Student: The target is an HTH marR-type domain-containing protein: MKSSDWRVFVYLSHHQNSTLAPICEFYQMDKAILSRVVSKLAKLEYIEFLKADDKREKIITLSAKGKEIFFDANVCIRKYEKEILDILDEQDQEVLLKLLDYINEKI

The starting nanobody, numbered sequentially along its chain, is: QVQLAESGGGLVQPGGSLRLSCSASGGTSFFYVMGWYRQAPGKQRELVASIKGSSSGKTNYADSVKGRFTISRDNVEKRVYLEMNNLKPEDTAVYYCNAELLFFLYWGQGTQVTVSS

Backbone model:
């Protein structure tokens, strides 16, 4: 599971359901990348499409399987986030941000 | 553990301005991306603006606020601001900051903005 896959999980866990545009706008992601992520997660049955009155836009949400996986991962990963940020000083945090943006632009 | 705090809401007349501020408690000001959302009574929460945490500080805005609102960061104070100008009654909402630090999203409690004559 790639970083962009995880971001879709996190977004839907907080926003319940969404079309693709708000996700792209929040994360400032390439639409093609997000579309591939959504297709991948749908094939894995981690997300599902909701029935929409307007067929021009698809609404996505976490499936029951996706919610379970997110919950399990959330318990495990939450402590690591704090530990990682606690060991980095301000300069190292700035370097981390630059590297994350660089990696996301290339992959 | 980490909590976001919004400030700067209030009552203002149409055409007026407000500046919202968001900061993180818990010993870190690191964020990968931060956004402002708003929710008016009886409506869905909508994205207003986002800003990346990297030095480029790339921003994005909802069409309804382009040209009127500016999202920015202060590297010294470690705060993210939403400057709202030329406010309209339809901007009345609770405004929330939302940030992804490294892996998880965090929300603030919200600050009320009311635009009324």

All structures and binding effects here are predicted, not measured.

What does Tyr32Asp/Lys58Leu do? In CDR1, Tyr32 touches the target's Arg7 and Leu100 and hydrogen-bonds to its Asn104; CDR2's Lys58 backbone bonds to target Gln28.

Tutor: Predicted affinity decreases, and no reliable pose emerges. Aspartate may be too short and charged to replace the ring, but either mutation could be responsible.

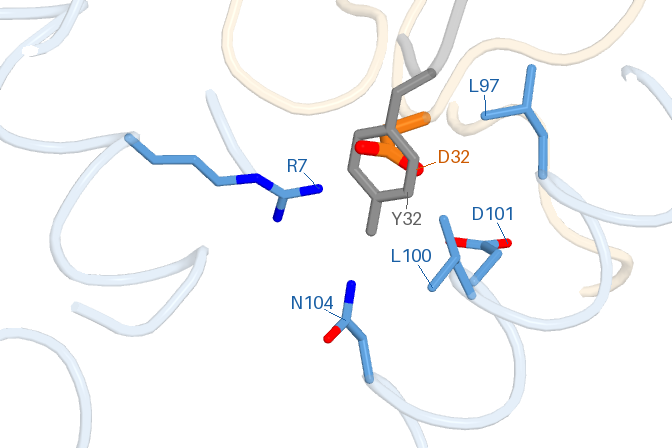
Tyr32Asp near target Arg7, Leu100 and Asn104, with the old side chain gray, the new orange and target residues blue. Each close-up shows one of several predicted models, with close polar atoms joined by dashes; the text follows the consensus of the predictions, so the two can differ.

Student: And Phe30Pro/Gly35Phe? CDR1's Phe30 lies against target Leu85, Gln93, Leu96 and Leu97; Gly35 grazes target Phe26.

Tutor: This is predicted to impair binding. Placement is uncertain, but proline may leave the leucines uncovered, or the added ring may crowd its neighbours.

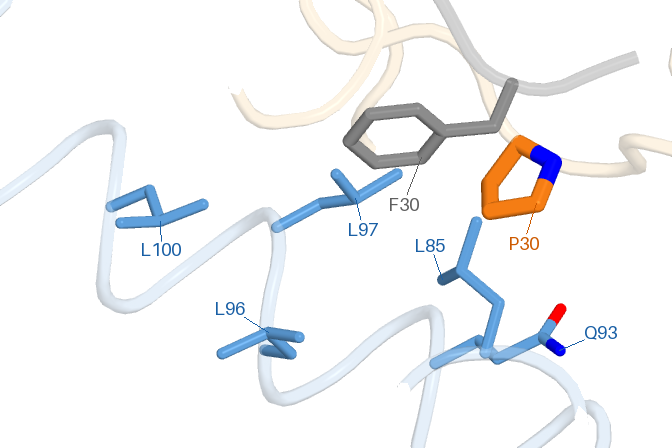
Phe30Pro beside target Leu85, Leu96 and Leu97.

Student: What about Phe30Tyr/Phe31Trp at that patch? Binder Phe31 only brushes target Leu97.

Tutor: Predicted affinity is essentially unchanged, so the starting design remains the incumbent. Tyr30 meets target Glu94 and Leu97, while Trp31 finds no lasting partner. Gains and losses elsewhere may cancel.

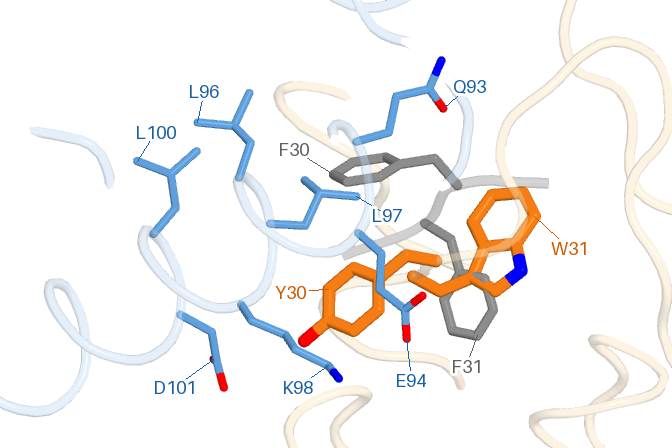
Phe30Tyr/Phe31Trp near target Glu94 and Leu97.

Student: How does Gly53Pro/Phe104Asn fare? CDR2's Gly53 skims target Leu97. CDR3's Phe104 contacts target Trp6, Asn74, Ile77, Arg78 and Glu81.

Tutor: The modelled interface improves, making this mutant the incumbent. Binder Asn104 keeps a backbone hydrogen bond to target Glu81, and Pro53 has no stable contact. The ring appears dispensable, though these contacts don't explain the gain.

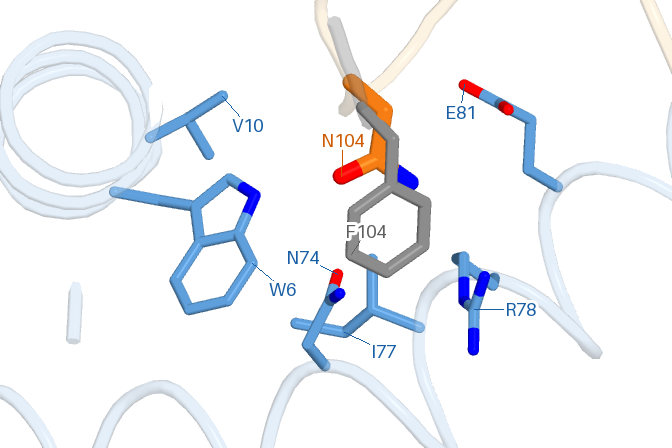
Phe104Asn among target Trp6, Asn74 and Glu81.

Student: And Ile51Val/Leu105Asn? CDR2's Ile51 hardly reaches target Gln28; CDR3's Leu105 nestles among target Val10, Tyr11, His14 and Phe26.

Tutor: Predicted affinity is far lower, with no dependable pose. A polar amide probably suits that largely hydrophobic pocket poorly, although Val51 may contribute.

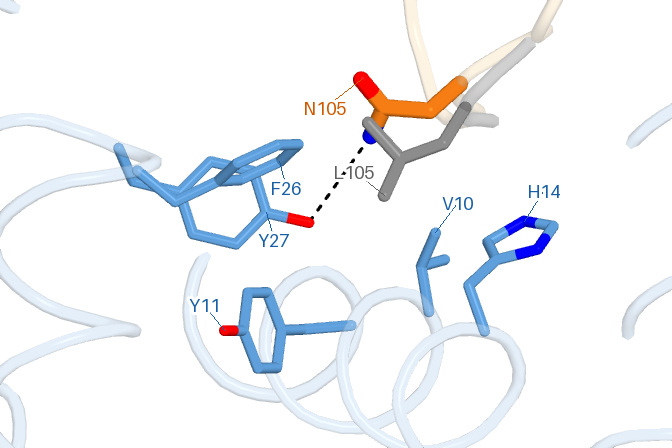
Leu105Asn among target Val10, Tyr11, His14 and Phe26.

Student: What of Gly35Met/Phe103Ile? Gly35 grazes target Phe26. CDR3's Phe103 rests on target Ile77, Glu81 and Ile84, its backbone bonding to Trp6 and Glu81.

Tutor: The modelled interface deteriorates sharply, leaving placement unclear. Branched isoleucine may fit worse than a flat ring, or position 35 may lack room.

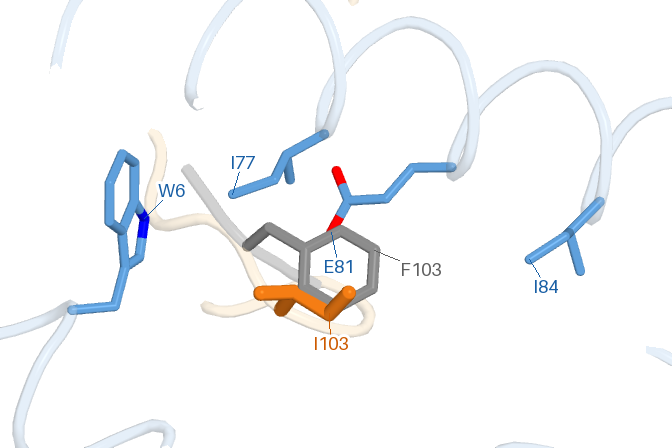
Phe103Ile beside target Ile77, Glu81 and Ile84.

Student: Suppose that ring changes through Leu102Asn/Phe103Trp? Binder Leu102 touches target Glu81, Ile84 and Leu85, with a backbone bond to Glu81.

Tutor: Predicted affinity decreases greatly, and no convincing pose remains. Added polarity or bulk could unsettle CDR3 against this helix.

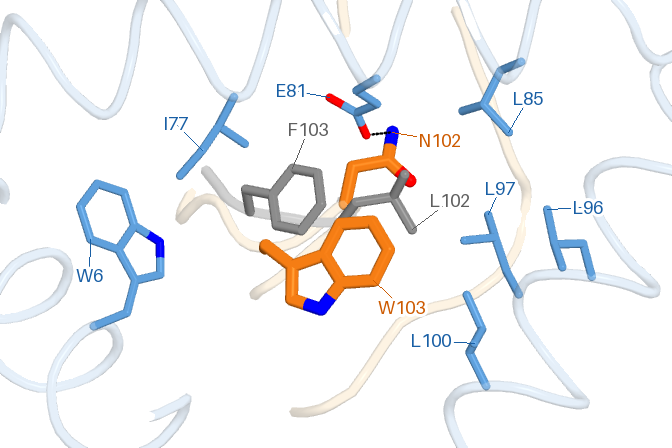
Leu102Asn/Phe103Trp near target Ile77, Glu81 and Leu85.

Student: And Phe31Asn/Tyr32Phe? Phe31 brushes target Leu97, while Tyr32 now contacts target Arg7, Leu97, Leu100 and Asp101.

Tutor: The pair is predicted to impair binding severely. Without a trustworthy pose, the cause is unclear: the hydroxyl may matter, or Phe31 may support the loop.

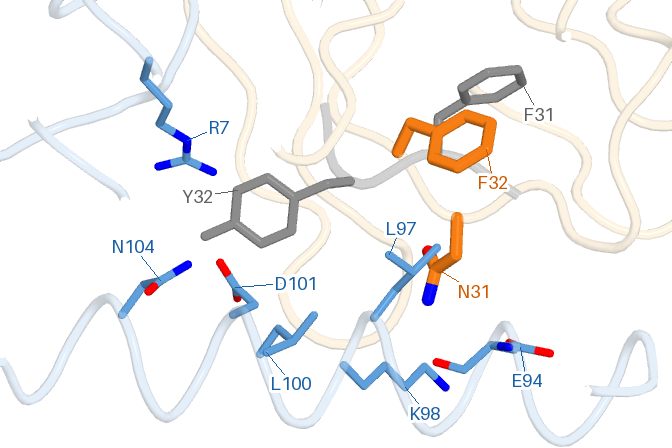
Phe31Asn/Tyr32Phe laid onto the earlier design's pose, near target Leu97, Leu100 and Asp101.

Student: What happens with Thr28Leu/Ser54Gly? CDR1's Thr28 hydrogen-bonds to target Gln93; CDR2's Ser54 scarcely meets target Asp101.

Tutor: Predicted affinity stays about level, and the incumbent stands. Leu28 leans on target Leu85, perhaps offsetting the lost bond, while Gly54 makes no persistent contact.

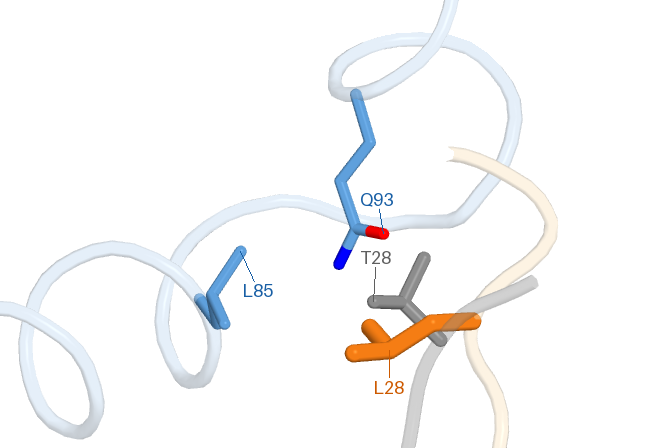
Thr28Leu beside target Leu85 and Gln93.

Student: And Ser54Gly/Leu101Arg? That repeats the serine mutation, while CDR3's Leu101 touches target Glu81 and Leu85.

Tutor: Predicted affinity increases, and both mutations are kept. Arg101 lies against target Glu81, and Gly54 again has no steady partner. Positive charge near glutamate may help, though no salt bridge appears and arginine isn't tested alone.

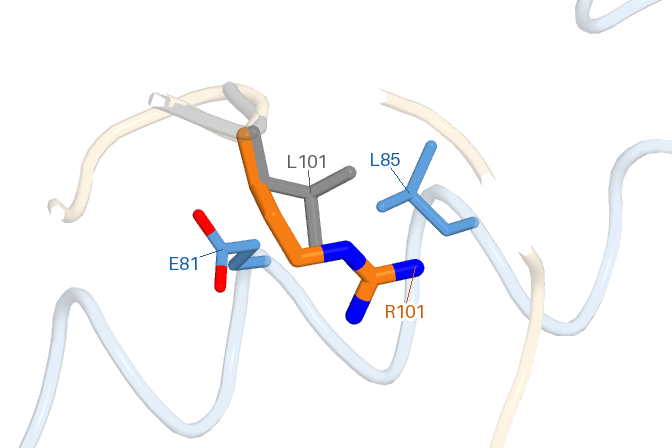
Leu101Arg beside target Glu81 and Leu85.

Student: How about Phe30Tyr/Lys58Gln? Phe30 now covers target Leu85, Gln93, Leu96, Leu97 and Leu100; Lys58 retains its backbone bond to target Gln28.

Tutor: Predicted affinity is lower. Gln58 preserves that bond, but Tyr30 contacts target Glu90, Gln93, Glu94 and Leu97. Its hydroxyl may draw the ring toward polar neighbours. The earlier Tyr30 mutant was neutral, so any cost seems context-dependent.

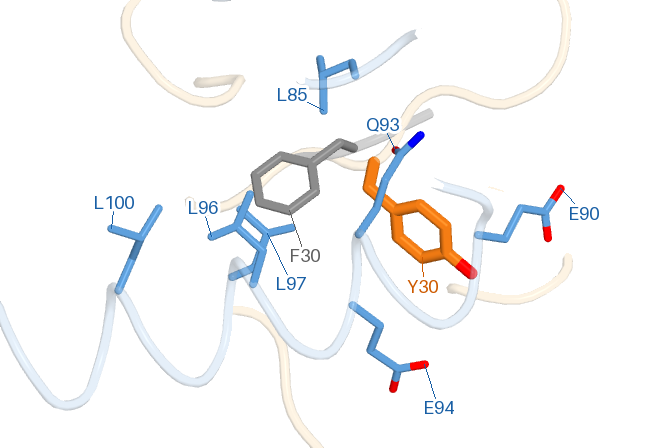
Phe30Tyr near target Glu90, Glu94 and Leu97.

Student: And Tyr32Leu/Ser50Arg? Tyr32 touches target Leu97 and Leu100 and now hydrogen-bonds to the target's Asp101 and Asn104. CDR2's Ser50 bonds to target Gln28 and the backbone of Glu25 and Phe26.

Tutor: The modelled interface deteriorates badly. Leu32 keeps only the leucine contacts, and Arg50 engages only target Phe26. Lost hydrogen bonds at either site are a plausible cause.

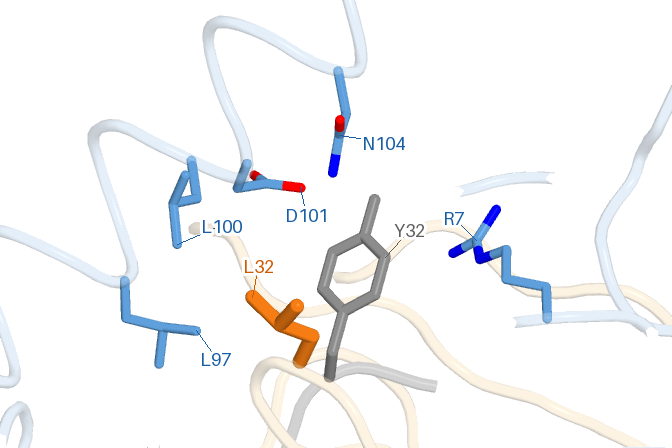
Tyr32Leu near target Leu97, Leu100, Asp101 and Asn104.

Student: What does Val33Phe/Lys58Thr do? CDR1's Val33 touches target Phe26, and Lys58's backbone bonds to target Gln28.

Tutor: It is predicted to impair binding. Phe33 reaches target Arg7, Phe26 and Tyr27, and Thr58 keeps the bond. However, binder Ser50 loses its bond to target Phe26, and binder Lys52 its salt bridge to target Glu105. The larger ring may displace CDR2.

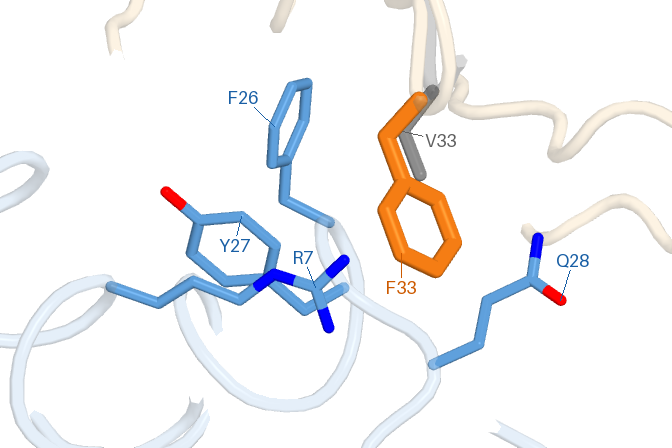
Val33Phe beside target Arg7, Phe26 and Tyr27.

Student: And Thr28Ser/Met34Leu in CDR1? Thr28 currently has no consistent contact, and Met34 just skims target Phe26.

Tutor: Predicted affinity is higher, giving a new incumbent. Ser28 hydrogen-bonds to target Gln93, while Leu34 stays marginal. Binder Asn98 gains a bond to target His15, and binder Arg101 and Leu102 reach target Leu85. Either mutation might help the loops settle.

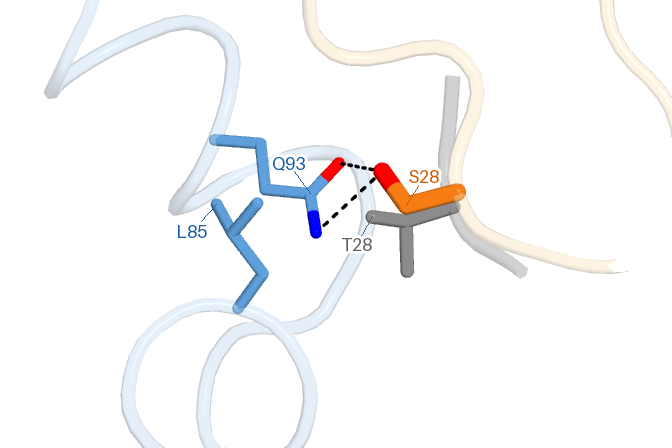
Thr28Ser near target Leu85 and Gln93.

Student: What about Phe31Leu/Asn98Lys? Phe31 brushes target Leu97, and CDR3's Asn98 has that bond to target His15.

Tutor: Predicted affinity decreases steeply, and the binder cannot be placed reliably. Lysine may be too long for this site, though losing Phe31 could also matter.

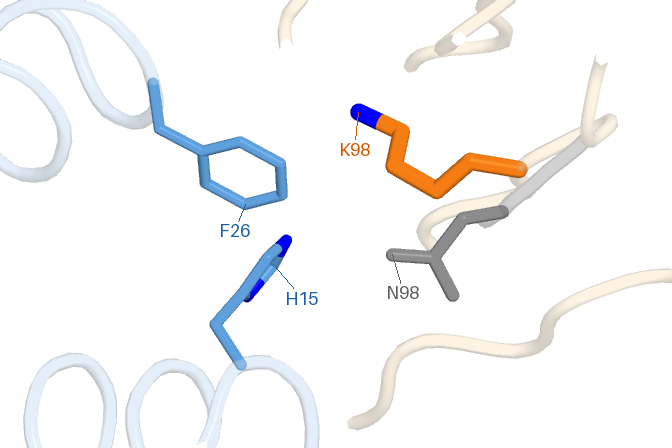
Asn98Lys beside target His15 and Phe26.

Student: And Tyr32Ile/Asn104Glu? Tyr32 still engages target Leu97, Leu100, Asp101 and Asn104. The binder's own Asn104 bonds to target Asn74 and, through its backbone, Glu81.

Tutor: Predicted affinity is much lower. Glu104 keeps those bonds and adds a salt bridge to target Arg78, but Ile32 touches only target Leu97, and framework Tyr37 loses its bond to target Tyr11. These losses probably outweigh the new charge pair.

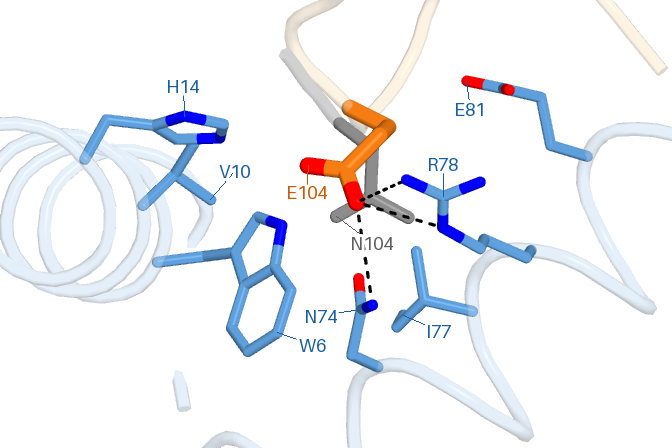
Asn104Glu near target Asn74, Arg78 and Glu81.

Student: Which design is best overall?

Tutor: The incumbent carrying Thr28Ser/Met34Leu/Gly53Pro/Ser54Gly/Leu101Arg/Phe104Asn. Its predicted affinity is far higher than the starting design's, with moderate confidence in the modelled interface. Its sequence is: QVQLAESGGGLVQPGGSLRLSCSASGGSSFFYVLGWYRQAPGKQRELVASIKPGSSGKTNYADSVKGRFTISRDNVEKRVYLEMNNLKPEDTAVYYCNAERLFNLYWGQGTQVTVSS

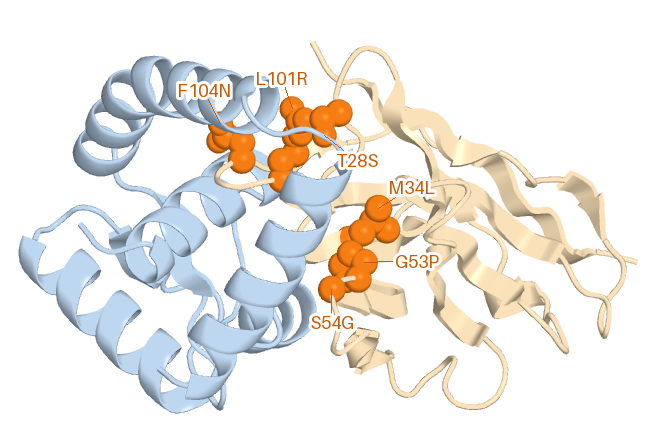
The final complex, with the target pale blue, the binder pale orange and side chains differing from the start as orange spheres.

Student: What does this target want from a binder?

Tutor: The predictions favor hydrophobic side chains on its nonpolar patches: binder Phe30 on the leucines around target Leu96, binder Leu102 and Phe103 by target Ile84, and binder Leu105 by target Val10. Binder Tyr32 combines ring packing with hydrogen bonding, and every mutant replacing it fares worse.

Among polar contacts, they favor CDR3 backbone bonds to target Glu81 and compact hydrogen-bonding residues in the binder: Ser28, Ser50, Asn98 and Asn104. They argue against extra bulk at binder positions 33, 35, 50 and 98, and polar replacements at 102 and 105. Because the mutations come in pairs, each single-position preference remains an inference.